# Shaping a minibinder against a reverse transcriptase homolog

We begin with a helical minibinder resting against a largely helical, positively charged face of its target, a reverse transcriptase homolog from Oscillatoriophycideae.

The starting design: NIIDKYKGLSPEEFLREVVRNGYSLADVLNEIFESDNKEYRELFKRLDKVLDEKGDDFIYEIEEE

The target: MVVILKPLDDADKILKDIQEFLAIRGLKVSERKTKLLLATDGFDFLGWHFKVQTNGKFRCVPSKDNYKAFRQKVKEIVNCSNYGARAKAEKLAPLVRGWRNYHRYCRMDSSRFSLWRTAHRAFKVFNKEKKLNRYTATELIKKAFPAVPYSENRYVNVKGNKSPYDGDEVYWSKRNSKLYDGATSKMY

Co-folded model of the target and the binder:
Amino acid sequence: MVVILKPLDDADKILKDIQEFLAIRGLKVSERKTKLLLATDGFDFLGWHFKVQTNGKFRCVPSKDNYKAFRQKVKEIVNCSNYGARAKAEKLAPLVRGWRNYHRYCRMDSSRFSLWRTAHRAFKVFNKEKKLNRYTATELIKKAFPAVPYSENRYVNVKGNKSPYDGDEVYWSKRNSKLYDGATSKMY
Amino acid sequence: NIIDKYKGLSPEEFLREVVRNGYSLADVLNEIFESDNKEYRELFKRLDKVLDEKGDDFIYEIEEE
């Protein structure tokens, strides 16, 4: 659970109020897992990293651990001696699609650069195969890492008091019914 | 274009200027990579080498500045 405080809020009082609320229900706050942080320090939640940058801009990116896990999964497929580059590309495509979908609300440049760099490392391995040239290796990488539009409006802007938990099934059903389409204009 | 503007810088400074000025580093690098221009291909080799040497955190460090 993440609680966002105003600068003048009394964090100790609010924590005590939360503890009392949970105690009525037989629940207890874990001291080990409870941290008080400035928004400018950043924090990880559900595989994302949230931070207010020093220039005042809000940032949501994949957490460092989530990037590491993704890169390791890609590395395992790319370096597997049991598959040729075409089979590797076919195995990578669903992994990359899942990664993009999970992080679709993240800031584009950091997420796109991480994907671009991961794809380029895979390209180097594919390009070393004797039966592939640069063009063919590039086409396999485009299959594994297809271009998709990155846009800040891929997620629906939320009005000030709207929440996924507010029970407004009509609003959230309409918002969530849109389909994502892949763009093929660029490699990443 | 910004590639021609910054190509005279060291590879590290090229990366810093692209990031600091708000350009998409992925789009810039991809355009250099896909070019048939010999100068751009040599530029890409130098940029690729710096990215390998600095590691994955280098770009995030620039973004945090």
């Amino acid at each position: 659970m993440v609680v966002i405080l105003k600068p003048l809020d009394d964090a100790d009082k609010i924590l005590k109020d939360i503890q009392e609320f949970l105690a009525i229900r037989g629940l207890k706050v874990s001291e080990r897992k409870t941290k008080l942080l400035l928004a400018t320090d950043g924090f990880d939640f559900l595989g994302w990293h949230f931070k207010v940058q020093t220039n005042g801009k809000f940032r949501c990116v994949p957490s460092k651990d989530n990037y590491k896990a993704f890169r390791q999964k890609v590395k395992e497929i790319v370096n597997c001696s049991n598959y040729g580059a075409r089979a590797k590309a076919e195995k990578l495509a669903p992994l990359v699609r899942g990664w993009r979908n999970y992080h679709r609300y993240c800031r584009m440049d950091s997420s796109r650069f991480s994907l671009w760099r991961t794809a380029h490392r895979a390209f180097k391995v594919f390009n070393k195969e004797k039966k592939l040239n640069r063009y063919t290796a590039t086409e396999l990488i485009k299959k594994a890492f297809p271009a998709v539009p990155y846009s800040e409006n891929r997620y629906v802007n939320v009005k000030g008091n709207k929440s996924p938990y507010d029970g407004d099934e009509v609003y959230w059903s309409k918002r969530n019914s849109k389909l994502y389409d892949g763009a093929t204009s660029k490699m990443y | 274009n910004i590639i021609d503007k910054y190509k005279g810088l060291s590879p590290e400074e090229f990366l810093r200027e692209v990031v600091r000025n708000g350009y998409s580093l992925a789009d810039v690098l991809n355009e250099i990579f896909e070019s048939d221009n010999k100068e751009y291909r040599e530029l890409f080799k130098r940029l690729d080498k710096v990215l390998d040497e600095k590691g994955d955190d280098f770009i995030y460090e620039i973004e945090e500045e």

The binder has 65 residues, so any higher number belongs to the target. Binder residues Leu25, Leu29, Phe33, Phe44, Leu51 and Ile59 cover an aromatic strip formed by Phe113, Trp116, His120 and Phe123. Around them, the binder's acidic side chains meet target arginines and lysines. However plausible they look, all the structures and binding effects here are computed, not measured.

## 1. D27G and F33L

In the binder, Asp27 forms a salt bridge with Arg112, while Phe33 lies against His120, Phe123 and Met187. Relative to the start, D27G with F33L weakens the predicted interaction. The variant cannot be placed reliably, so lost charge pairing and a helix loosened by glycine are only possible explanations.

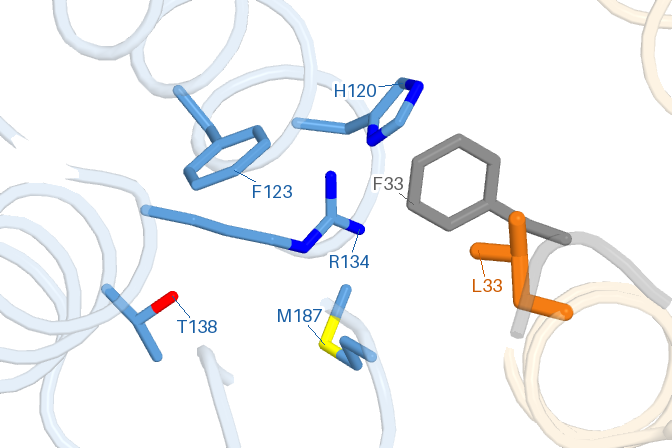
F33L near His120, Phe123 and Met187, with the old side chain gray, the new one orange and target residues blue. Throughout, dashed lines are the polar contacts of just the one model drawn; the text follows the consensus of the predictions, so the two can differ.

## 2. R41E and D48W

The binder's Arg41 sits near the like-charged Arg134, and its Asp48 pairs with Arg117 and Lys124. The computed verdict on R41E with D48W: an impaired binder. No dependable pose emerges, but losing the aspartate's salt bridges may outweigh any relief from repulsion.

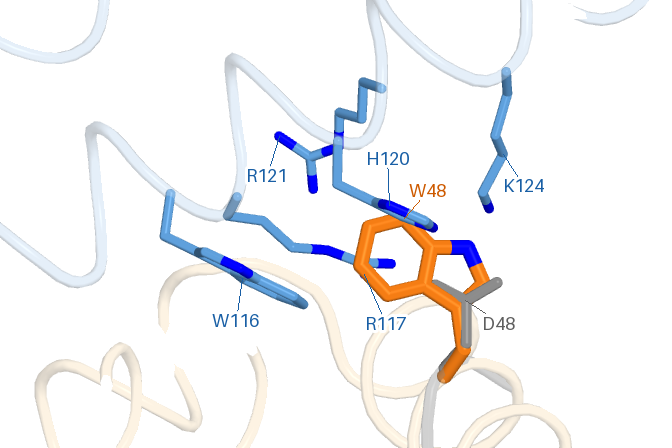
D48W near Arg117 and Lys124, with the variant laid onto the earlier pose.

## 3. Y23V, N30F and L51H

Here binder Tyr23 grazes Asp109, Asn30 touches Met187, and Leu51 leans on Phe113 and Arg117. Here's the takeaway for these mutations: predicted binding deteriorates. The pose is uncertain. Polar histidine may suit the aromatic strip poorly, but we cannot single it out.

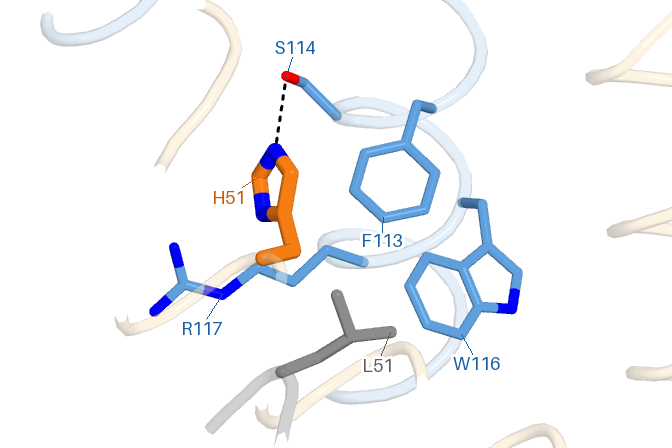
L51H beside Phe113, Trp116 and Arg117.

## 4. F33D and E63H

We return to binder Phe33, beside His120 and Phe123, and also change its Glu63, which only brushes the region around Asp109. Together, the mutations make the modelled interaction neither stronger nor weaker, so we keep the starting design.

The binder shifts, its Asp33 hydrogen-bonding to His120 and its His63 meeting Asp109 and Ser110. These contacts may offset the missing phenyl ring.

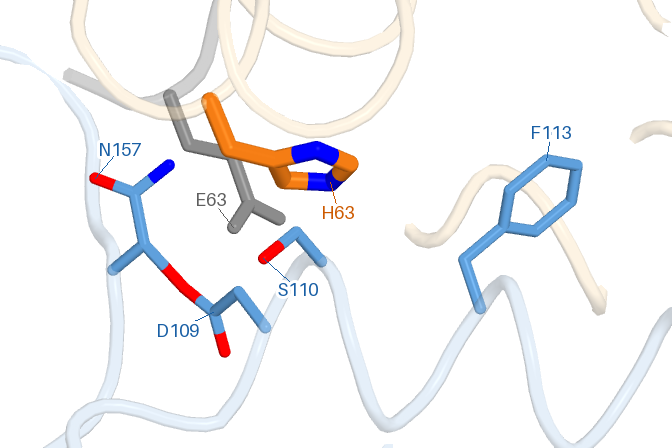
E63H near Asp109 and Ser110, with the old binder laid onto the new pose.

## 5. K38P and I59V

Binder Lys38 has no lasting target contact, and binder Ile59 rests on Phe113. The predicted verdict on K38P with I59V: an improved binder, and we carry both forward.

The pose shifts, yet the valine still meets Phe113 and the proline finds no steady partner. The contacts don't explain the gain.

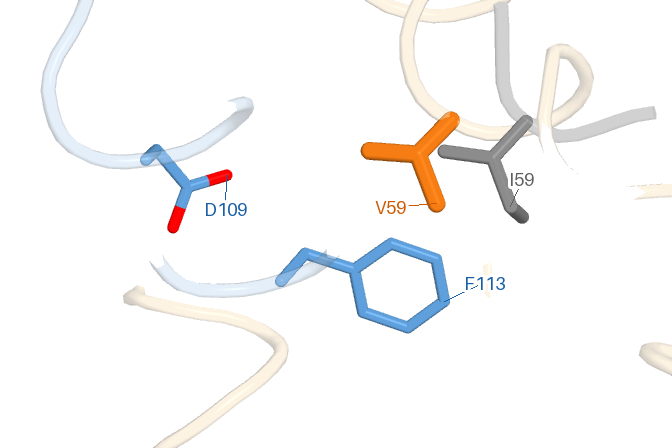
I59V beside Asp109 and Phe113.

## 6. N30Q, Y60W and E64D

Binder Asn30 hydrogen-bonds to Trp116, its Tyr60 touches target Arg59 and Val61, and its Glu64 pairs with target Lys51. The takeaway for this trio: predicted binding improves, and all three stay.

The glutamine keeps the hydrogen bond and reaches Met187. The tryptophan spreads over target Val61, Pro62 and Tyr67 and hydrogen-bonds to Ser110, while the aspartate engages target Lys51, Gln53 and Arg59. Broader packing and added polar contacts could both contribute.

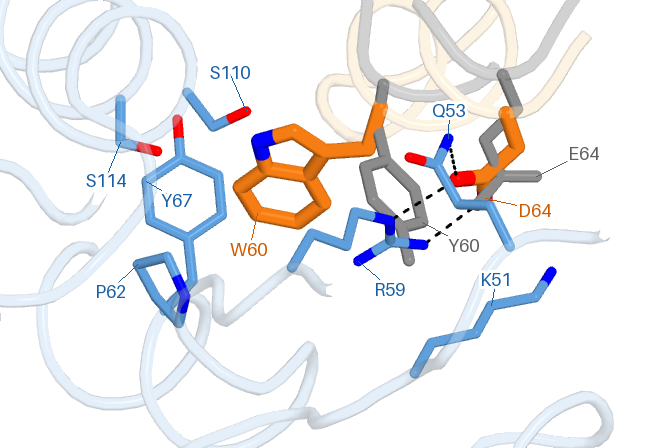
Y60W and E64D among target Lys51, Gln53, Arg59, Tyr67 and Ser110.

## 7. F33Y and F44L

Binder Phe33 now contacts His120, Phe123 and Arg134, and binder Phe44 lies across Trp116 and His120. Relative to the best design so far, these mutations make the predicted interaction far weaker.

In a shifted pose, the tyrosine leaves Phe123 and Arg134 for Trp116 and Met187, the new leucine has no steady contact, and binder Leu25 loses Phe113. Changing both rings seems to unseat the hydrophobic face.

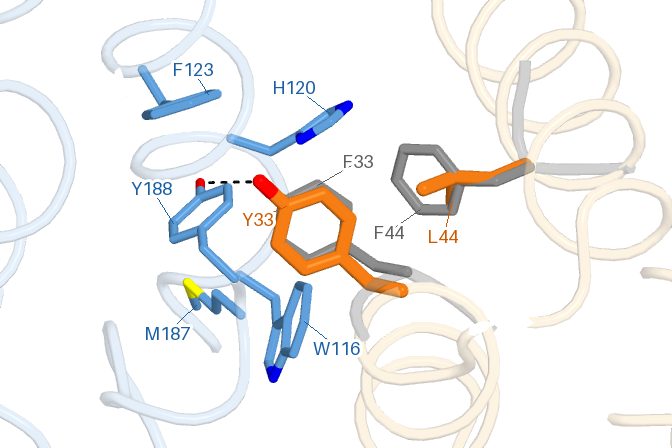
F33Y and F44L near Trp116, His120 and Phe123, with the old binder laid onto the new pose.

## 8. S24D and E63L

Binder Ser24 scarcely reaches Asp109 and Arg112. Binder Glu63 pairs with Arg107 but sits close to the negative Asp109. Our computed verdict on S24D with E63L: an improved binder, so both are kept.

The new aspartate bridges to Arg112 and Arg175. The leucine settles against Asp109 and Ser110, with a backbone hydrogen bond to Arg107. Better charge matching at either site may outweigh the polar contacts lost.

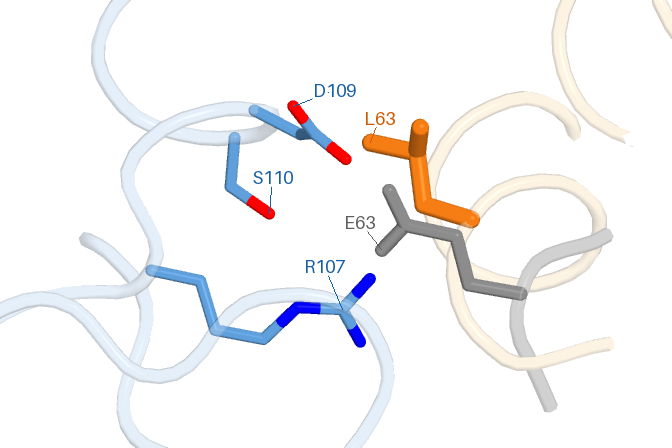
E63L near Arg107, Asp109 and Ser110, with the old binder laid onto the new pose.

## 9. L25V and W60L

Two binder side chains shrink: Leu25, which touches Phe113, and Trp60, which now rests only on Ser110. The takeaway: modelled binding improves, and this becomes the best design so far.

The valine retains Phe113, the leucine fits among Tyr67, Ser110 and Phe113, and binder Asp56 gains salt bridges to Arg117 and Arg121. Less bulk may let this helix seat better.

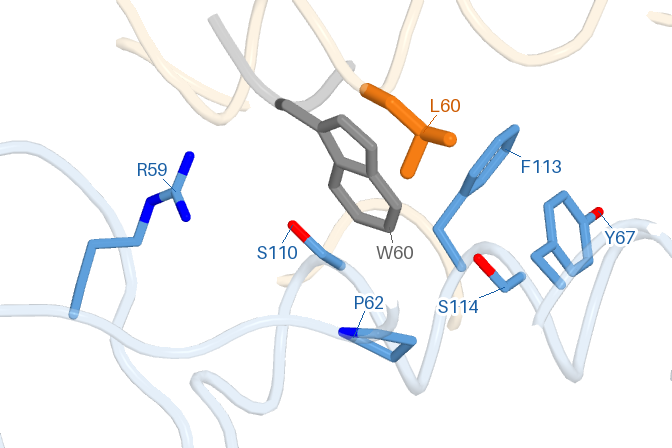
W60L among Tyr67, Ser110 and Phe113.

## 10. F44L and E53K

Binder Phe44 still covers Trp116 and His120, while binder Glu53 has no steady partner. Against the best design so far, the pair leaves predicted binding about the same and is not kept.

The leucine only skims those rings, and the lysine stays free. This hints that variant 7 suffered from F33Y or the combination, although the surrounding design differs.

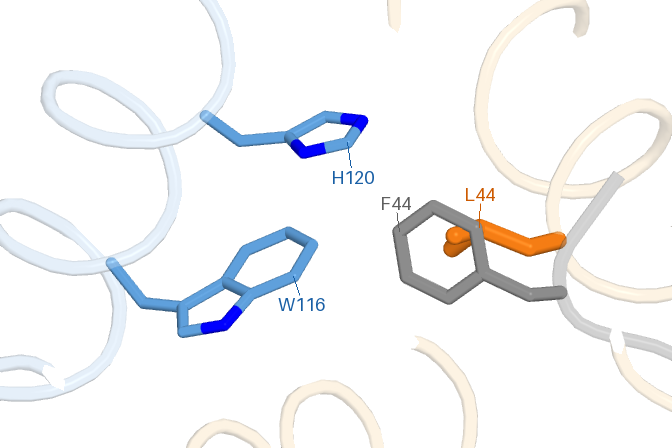
F44L beside Trp116 and His120.

## 11. E61D and E65Q

Binder Glu61 makes no stable contact, and binder Glu65 has a backbone hydrogen bond to Lys159. The predicted verdict on these mutations: an equivalent binder, so neither is adopted. The aspartate pairs with target Lys64 while the glutamine lets go of Lys159, perhaps an even trade.

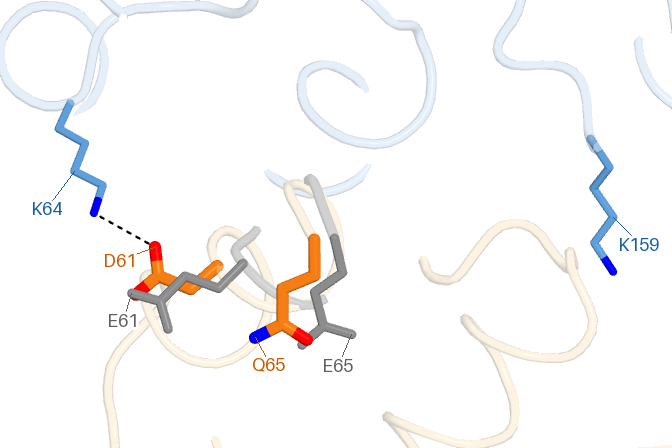
E61D and E65Q with target Lys64 and Lys159.

## 12. K49E, E61D and I62L

On the binder, Lys49 and Glu61 lack steady target contacts, and Ile62 just grazes Lys159. The takeaway here: computed binding holds steady, and we keep none of them.

The aspartate again finds target Lys64, while the other two make no lasting contact. Losses elsewhere, including binder Glu34's bridge to Lys142, may cancel any benefit.

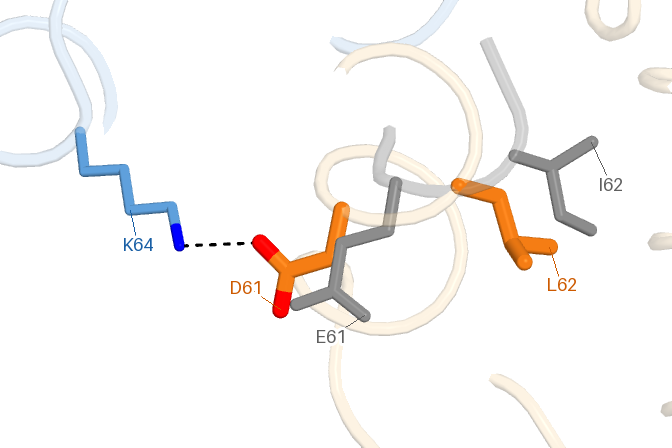
E61D and I62L near target Lys64.

## 13. L63R and D64G

Binder Leu63 touches Asp109, and binder Asp64 pairs with target Lys51, Arg59 and Arg107. Compared with the best design so far, L63R with D64G makes the predicted interaction far weaker.

The arginine gains a bridge to Asp109, but the glycine holds nothing, and binder Leu60 loses Tyr67 and Phe113. Removing an acid and adding a base beside a positive cluster probably hurts, and glycine may also fray the helix.

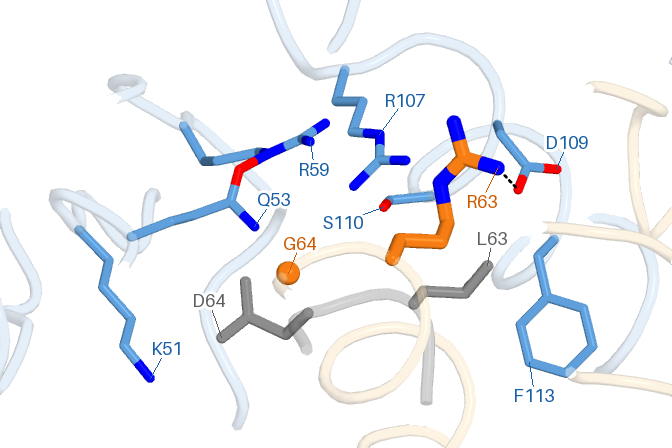
L63R and D64G near target Lys51, Arg59, Arg107 and Asp109.

## 14. R20K and E65Q

Binder Arg20 has no regular target partner, and binder Glu65 has its backbone bond to Lys159. The modelled verdict on this pair: an equivalent binder, which we set aside. Neither new residue holds the target, suggesting that the terminal hydrogen bond matters little.

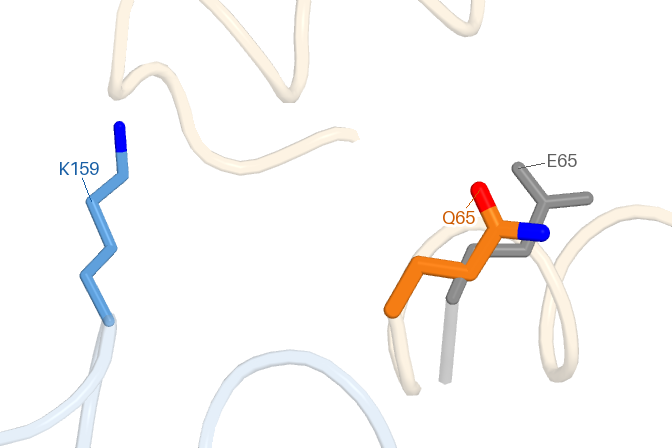
E65Q beside Lys159.

## 15. L51Y and D52Q

Binder Leu51 nestles against Trp116 and Arg117, and binder Asp52 bridges to Arg117 and Lys124. The takeaway for L51Y with D52Q: predicted binding deteriorates sharply. Without a trustworthy pose, we can only suspect crowding by tyrosine, the loss of negative charge, or both.

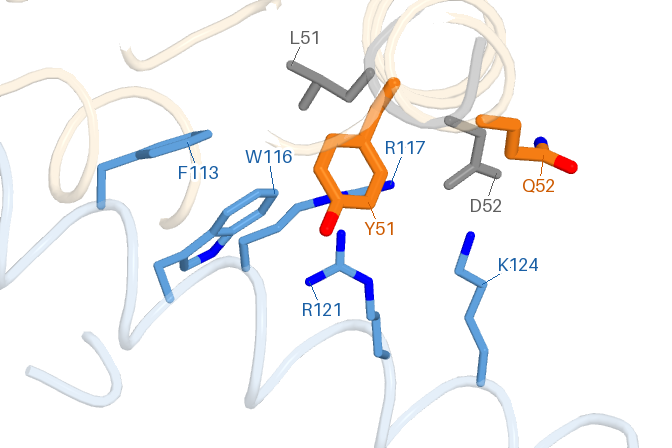
L51Y and D52Q near Trp116, Arg117 and Lys124, with the variant laid onto the earlier pose.

## What this target wants

The best design overall is variant 9, predicted to bind far better than the start, with a confidently modelled interface. It carries S24D, L25V, N30Q, K38P, I59V, Y60L, E63L and E64D.

Its sequence: NIIDKYKGLSPEEFLREVVRNGYDVADVLQEIFESDNPEYRELFKRLDKVLDEKGDDFVLEILDE

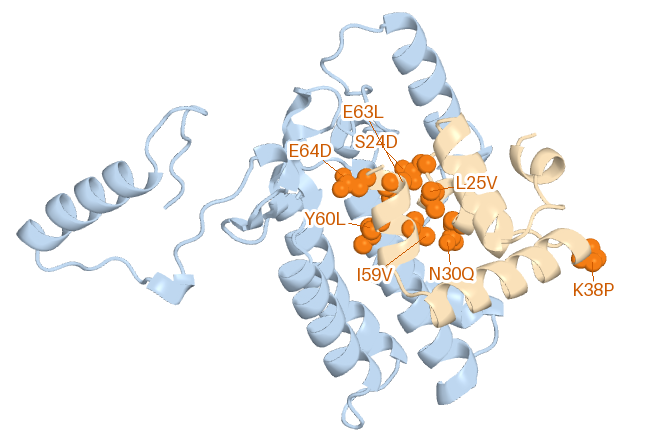
The final complex, with the target pale blue, the binder pale orange and side chains that differ from the start as orange spheres.

The predictions favor a hydrophobic center on the target's aromatic strip. Modest aliphatic side chains at binder positions 25, 29, 51, 59 and 60 cover Phe113 and Trp116, and binder Gln30 adds a hydrogen bond. The binder's Phe33 and Phe44 extend that surface over His120, although each is replaced in one variant without a clear predicted cost.

Around this center, they favor acids on the binder: at 24 and 27 facing Arg112, at 48, 52 and 56 around Arg117, and at 64 facing target Lys51, Arg59 and Arg107. Uncharged leucine suits position 63, while an extra salt bridge from position 61 brings no evident gain.

Because the mutations come in groups, the cautions apply to combinations. The predictions favor avoiding changes that strip acids from 27, 48, 52 or 64, put glycine into the contacting helices, place a polar ring at 51, or replace Phe33 and Phe44 together.